# Designing a minibinder against a GatB/YqeY domain-containing protein from Paenisporosarcina

Target sequence: MLKEKLKAEFKSAMRNKEVLKKGILTMIISNITTAEKEKGTELTEIEVLAIVQRELKQTKQALVEAEKAERQDNIDYGKEKIAIIESYLPQMMTADEIRALLVENGIGSGTNMGEAMKVIKPLVAGKADNALVSKTVKEVIA

Starting binder: MEFDIEDEFDVDQMDLQELVELLERVMDEFKEFLKEHRDPEIRRRAKRAFENIFRRLKRRVDDKFFRELIDFFMEELEEEARRQ

The two are predicted to dock like this:
């Protein structure tokens, strides 16, 4: 479970004095805790994943701004944060893994794009980049 | 001193960042105390006194993760006492 993984990583970061990791995990776990308090019950795995993905998106946006400002220290900082946050996400499916899943579900050359997406989208939800899924489907059905 | 740290925070309203800051401050004071005192009896009494600060905080906290975090700091306090 992602929430328990994040908590375990937080304890590890504290024990190993990993200041940047600790700060990132404090923020993510705080957002989870706040959302649970507002909801009145524990978040689902999908809801926890969404919080982590939102943090990644915001961090990537901050890196873009750091690059525009040409501040090398902020660029390095942003890249390091992204790497840490990505390490907590489930491994995103590769094109090869998506391709294998499409084949397993009977999708191949000549399949309609809409039909293929209806089949594959629920199977890869939260596990794959949407652009990569679309690209891989186009390649497979060609 | 420990009393003031404990009472300066509204434990019921404390967020995760505030809890981490409080626990780290308590641990840092413990480490500083151990650096200045080498008598085994004094060190053992200090360990117990700082453990009691964490136990009192734990009794005031409802959040399961916050309670687990306090337990983590009590384990770190035990390790620190053994190391020095």
């Amino acid at each position: 479970m992602l929430k328990e993984k994040l908590k375990a990583e937080f304890k590890s970061a504290m024990r190993n004095k990993e200041v940047l990791k600790k700060g990132i995990l404090t923020m993510i776990i705080s957002n989870i805790t706040t959302a649970e308090k507002e909801k009145g019950t524990e978040l689902t795995e999908i809801e926890v994943l969404a919080i982590v993905q939102r943090e990644l998106k915001q961090t990537k946006q901050a890196l873009v701004e750091a690059e525009k400002a040409e501040r090398q220290d902020n660029i390095d900082y942003g890249k390091e944060k992204i790497a840490i946050i990505e390490s907590y996400l489930p491994q995103m499916m590769t094109a090869d893994e998506i391709r294998a899943l499409l084949v397993e579900n009977g999708i191949g050359s000549g399949t309609n794009m809409g039909e293929a997406m209806k089949v594959i989208k629920p199977l890869v939800a939260g596990k794959a980049d949407n652009a990569l899924v679309s690209k891989t489907v186009k390649e497979v059905i060609a | 001193m420990e009393f003031d740290i404990e009472d300066e925070f509204d434990v019921d309203q404390m967020d995760l960042q505030e809890l981490v800051e409080l626990l780290e401050r308590v641990m840092d004071e413990f480490k500083e105390f151990l650096k200045e005192h080498r008598d085994p009896e004094i060190r053992r009494r200090a360990k117990r006194a700082f453990e009691n600060i964490f136990r009192r905080l734990k009794r005031r906290v409802d959040d399961k993760f916050f309670r687990e975090l306090i337990d983590f700091f009590m384990e770190e306090l035990e390790e620190e006492a053994r190391r020095q």

All structures and outcomes here are computed by a structural model and, though plausible, have not been checked by experiment.

## 1. Binder positions 65, 68 and 73

Q: What does F65L-style trimming do as part of the mutant F65->L/E68->Q/F73->E?

A: Predicted binding is reduced, and the model cannot place the mutant reliably. In the starting binder, F65 rests against target K7, F10 and I29, and F73 against target M14. A smaller leucine and a charged glutamate may cover these surfaces poorly. The starting binder remains the working design.

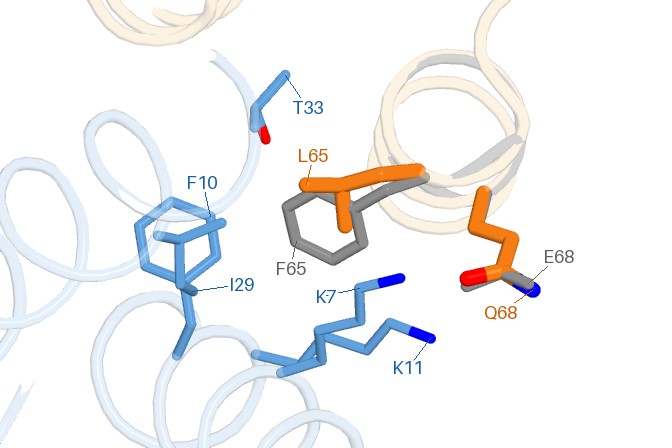
F65->L/E68->Q on the earlier pose near target K7, F10 and I29, with old side chains gray, new ones orange and target residues blue. Only one of the repeated predictions is pictured each time, with dashes for its possible hydrogen bonds; the text counts only contacts that most of the models share.

## 2. Binder positions 16, 69, 72 and 75

Q: How does L16->H/L69->M/F72->Y/E75->Q fare?

A: It reduces predicted binding, leaving no dependable pose. Three substitutions alter nonpolar contacts: L16 with target T26, I29 and S30, L69 with target F10 and M14, and F72 with target K11, M14 and R15. Their effects cannot be separated.

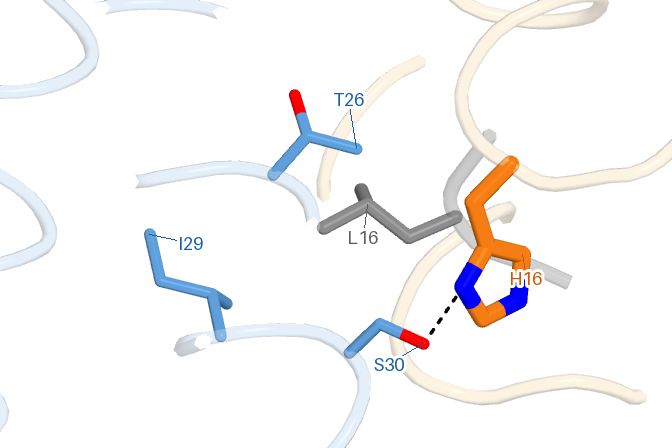
L16->H beside target T26, I29 and S30.

## 3. Binder positions 31 and 76

Q: What follows from K31->Y/E76->N?

A: Predicted binding is reduced, and the complex becomes uncertain. Tyrosine removes a positive charge near target K17, but asparagine cannot keep E76's salt bridge with target R15 and has a shorter reach, which may outweigh that relief.

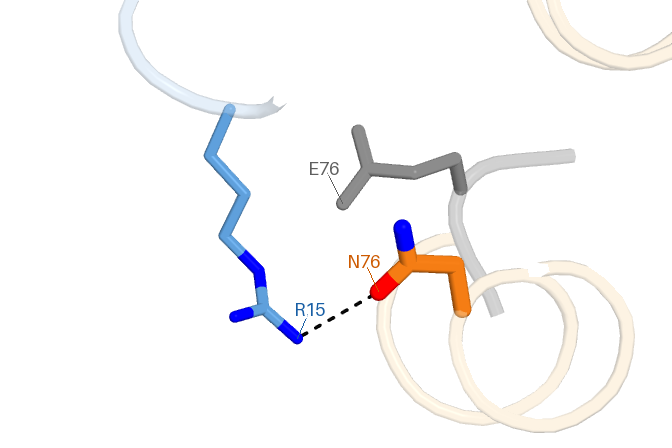
E76->N beside target R15.

## 4. Binder positions 24 and 65

Q: What happens with E24->K/F65->Y?

A: The mutant has reduced predicted binding and no trustworthy placement. E24 forms a salt bridge with target K22, so a lysine there would plausibly turn attraction into repulsion. The tyrosine's own effect is hidden.

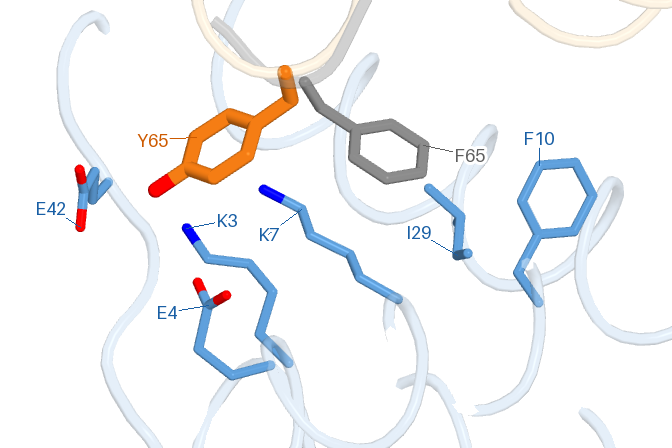
F65->Y on the earlier pose near target K7, F10 and I29.

## 5. Binder positions 16, 27 and 76

Q: What is the effect of L16->Y/M27->L/E76->Q?

A: Predicted binding is improved, and this becomes the working design. Y16 meets target T26, I29 and S30 as leucine did, with a broader side chain. Binder V20 gains target T26, while F65 and F66 reach target T33, so a better fit may offset Q76's lost salt bridge with target R15. L27 makes no lasting contact.

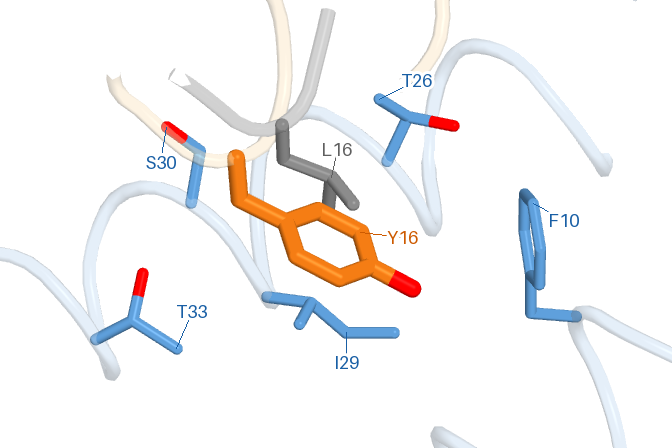
L16->Y among target T26, I29, S30 and T33.

## 6. Binder positions 17 and 65

Q: How does Q17->P/F65->Y compare?

A: It improves predicted binding and is carried forward. P17 keeps glutamine's contact with target T26 and adds S30. Y65 leaves target I29 and hydrogen-bonds to target K3 and E36, which phenylalanine's side chain cannot do. This suggests that E24->K was the liability in mutant 4, although the backgrounds differ.

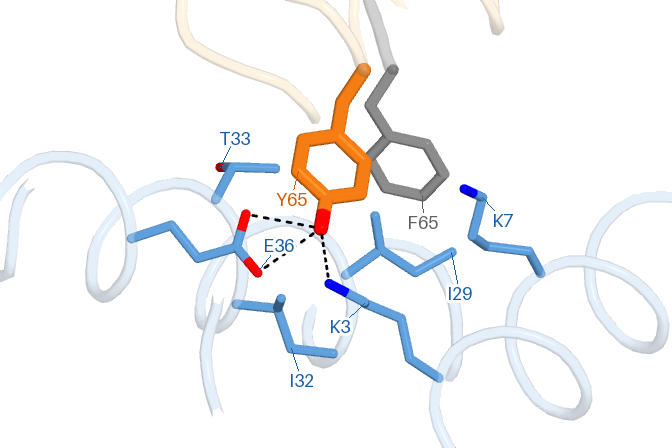
F65->Y near target K3, K7, T33 and E36.

## 7. Binder positions 24, 31, 73 and 79

Q: What comes of E24->D/K31->E/F73->Y/E79->Y?

A: Predicted binding is greatly improved, giving a new working design. E31 replaces a like-charge encounter with a salt bridge to target K17, and the shorter D24 retains the bridge to target K22. Y73 keeps target M14, adds F10 and hydrogen-bonds to K22. Y79 lies against target R15, which glutamate only grazed. Matched charges and added ring contacts may both contribute.

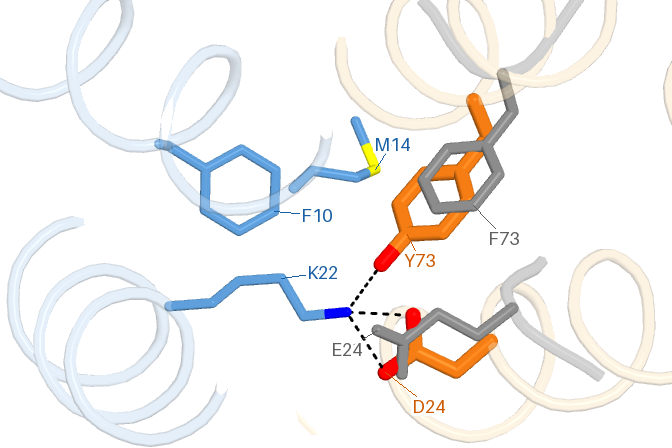
F73->Y/E24->D beside target F10, M14 and K22.

## 8. Binder positions 17 and 65

Q: What does P17->G/Y65->V do?

A: Predicted binding is reduced. Proline touches target T26, M27 and S30, whereas glycine only brushes T26 and S30. V65 keeps target T33 but loses E36 and K37, including the hydrogen bond. Both replacements seem too small to span these surfaces.

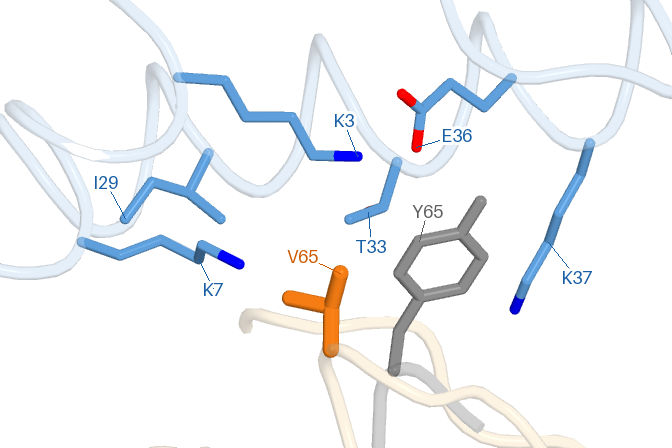
Y65->V near target T33, E36 and K37.

## 9. Binder positions 16, 63, 73 and 80

Q: How does Y16->Q/D63->G/Y73->H/E80->R perform?

A: A large reduction in predicted binding follows, with no settled pose. The mutant gives up the tyrosines against target I29 and F10, along with the acids paired with target K37 and K17. R80 may also repel target K17.

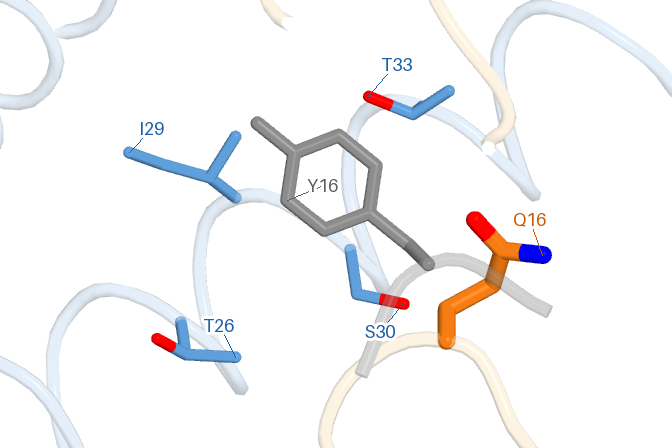
Y16->Q beside target I29, S30 and T33.

## 10. Binder positions 68 and 79

Q: What results from E68->D/Y79->D?

A: Predicted binding is sharply reduced, and the pose is unresolved. E68 lies along target K7 and forms a salt bridge with it, while Y79 covers target R15. Aspartate suits both partners in charge but may lack the necessary reach and surface.

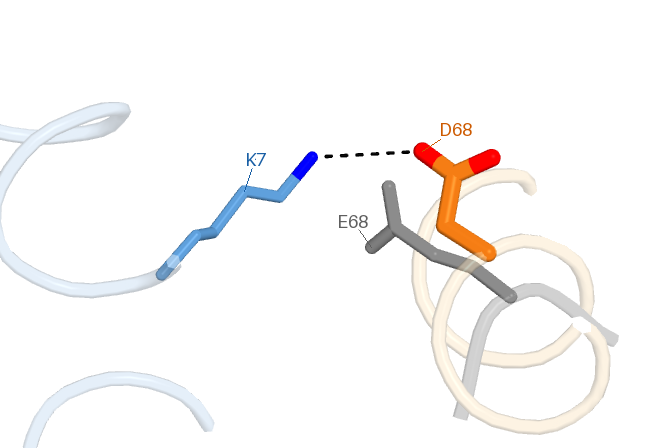
E68->D beside target K7.

## 11. Binder positions 20 and 76

Q: What happens with V20->Y/Q76->Y?

A: Predicted binding is greatly reduced. Y20 adds target F10 and Y76 hydrogen-bonds to the backbone of target M14, but binder Y16 loses target I29, and binder P17 loses target T26 and M27. The added bulk may push the start of the first helix out of place.

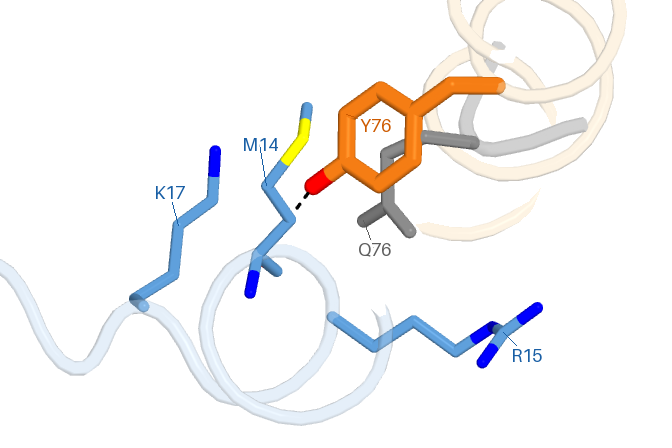
Q76->Y near target M14, R15 and K17.

## 12. Binder positions 53, 72, 74 and 76

Q: How does I53->A/F72->D/M74->I/Q76->E compare?

A: Predicted binding is essentially unchanged, so the working design stays. D72 keeps target K11 but loses K7 and F10, while E76 gains a salt bridge with target R15. These effects may cancel. Positions 53 and 74 make no stable target contact before or after.

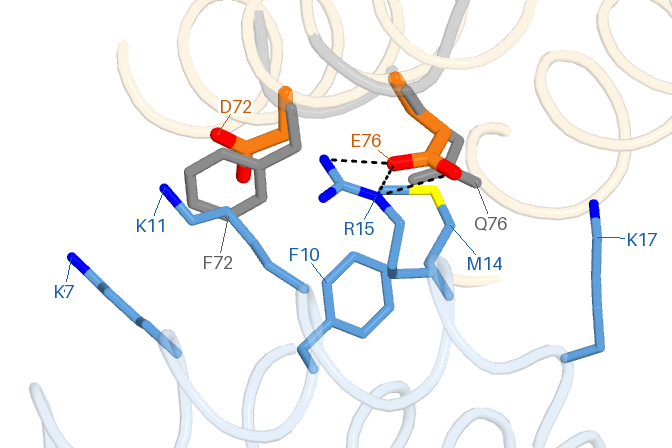
F72->D/Q76->E near target K7, F10, K11 and R15.

## 13. Binder positions 20, 65 and 79

Q: What follows from V20->N/Y65->N/Y79->Q?

A: The substitutions strongly reduce predicted binding. N20 still touches target T26, N65 hydrogen-bonds to target T33 and E36, and Q79 to target R15. However, position 65 loses target K37, and binder Y73 loses target F10. Hydrogen bonds apparently do not make up for the missing nonpolar surface.

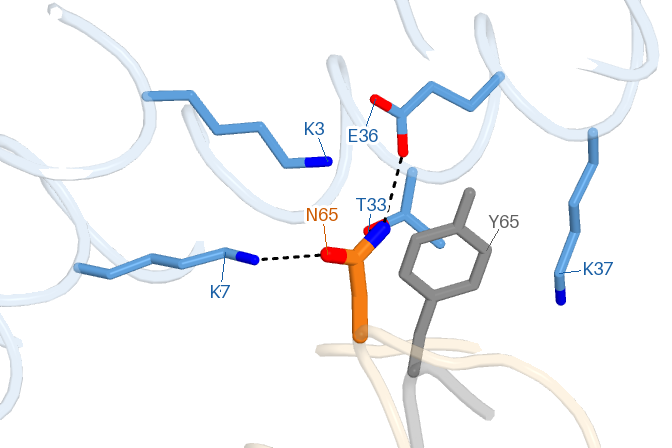
Y65->N near target T33, E36 and K37.

## 14. Binder positions 24, 69 and 80

Q: What does D24->N/L69->E/E80->R do?

A: Predicted binding is much reduced, and the model finds no convincing arrangement. The acids that pair with target K22 and K17 are gone, and a charge replaces the leucine against target F10. Any of these could be costly.

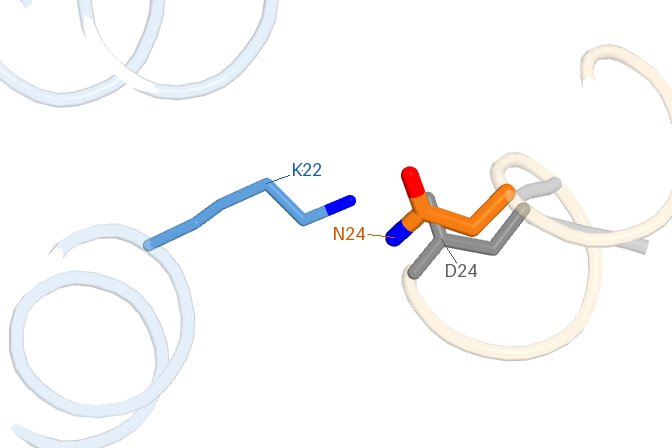
D24->N on the earlier pose beside target K22.

## 15. Binder positions 68, 72 and 80

Q: How does E68->D/F72->H/E80->Q fare?

A: It greatly reduces predicted binding, with no reliable pose. The acid facing target K7 is shortened, the ring against target F10 becomes more polar, and the acid facing target K17 is neutralized. Since mutant 12 tolerates losing F72, the acid substitutions are plausible suspects.

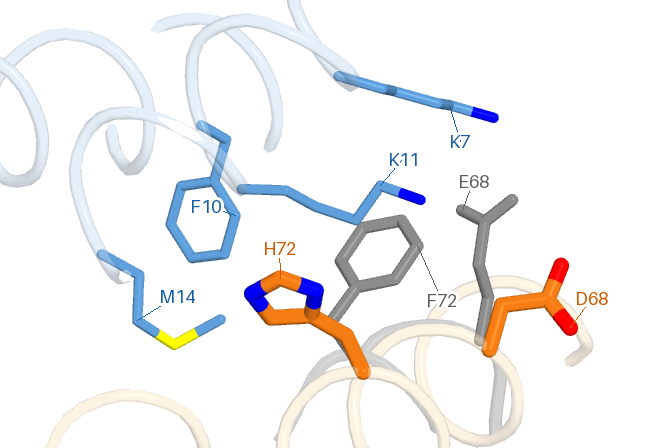
F72->H/E68->D on the earlier pose near target K7, F10 and K11.

## 16. Binder positions 24 and 76

Q: What is the effect of D24->E/Q76->N?

A: Predicted binding is markedly reduced. E24 still bridges to target K22, but binder Y73 loses its hydrogen bond to that lysine. N76 keeps target M14 and trades side-by-side contact with target R15 for a hydrogen bond. Side-chain length may matter, though these modest changes do not explain so large a drop.

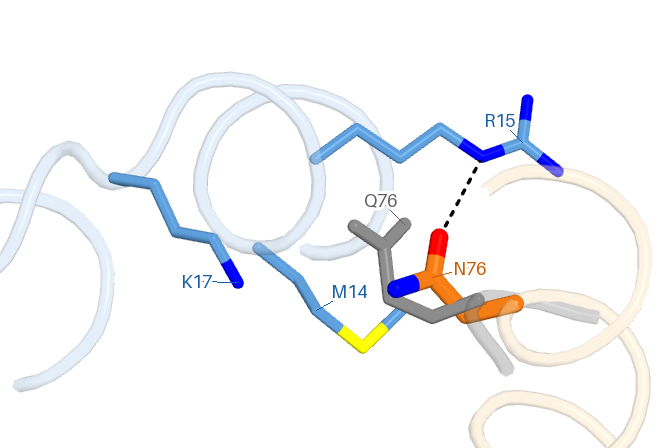
Q76->N near target M14 and R15.

## 17. Binder positions 65, 66 and 73

Q: What comes of Y65->F/F66->V/Y73->V?

A: Predicted binding is greatly reduced, and the pose shifts. F65 moves from target T33, E36 and K37 to K7, F10, K11 and I29. V73 keeps only target M14, and V66 loses a faint contact with target K37. The two tyrosine hydroxyls may have helped hold the earlier orientation.

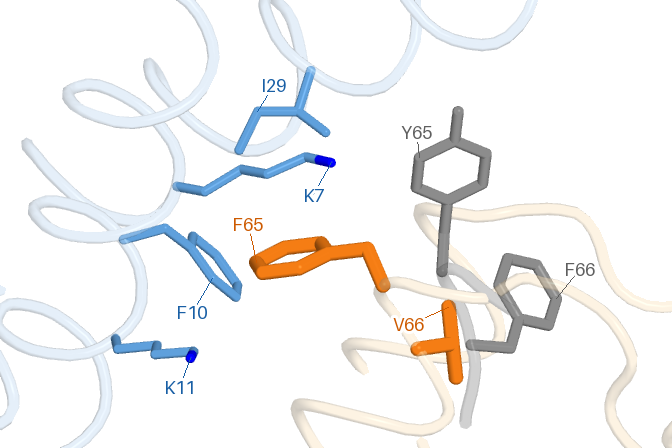
Y65->F/F66->V near target K7, F10, K11 and I29, with the old binder laid onto the new pose.

## What the target wants from a binder

Mutant 7, which includes the substitutions of mutants 5 and 6, is the best overall, with predicted binding greatly improved over the start and a confidently modelled interface.

Final binder: MEFDIEDEFDVDQMDYPELVELLDRVLDEFEEFLKEHRDPEIRRRAKRAFENIFRRLKRRVDDKYFRELIDFYMEQLEYEARRQ

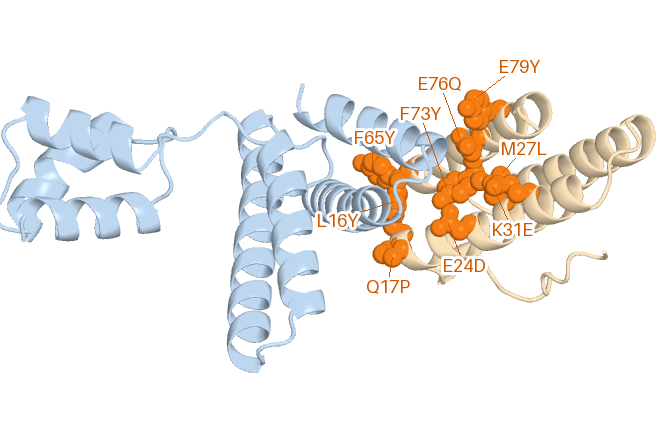
The final complex, with the target pale blue, the binder pale orange and side chains that differ from the start as orange spheres.

The predictions favor acids facing the target's lysines: binder D24 for K22, E31 and E80 for K17, D63 for K37, E68 for K7 and E75 for K11. They also favor tyrosines at binder positions 16, 65, 73 and 79, against target I29, E36, F10 and R15 respectively, with Y65 and Y73 adding hydrogen bonds. Compact P17 and V20 suit target T26, and nonpolar L69 suits target F10. Position 76 accepts glutamine or glutamate beside target M14 and R15, and F72 appears replaceable, at least alongside E76.

Because every mutant combines substitutions, these preferences are inferred. The predictions argue against positive charges opposite the target's lysines, shrinking the interface tyrosines, shortening positions 68 and 76, and adding bulk at 20 and 76 together.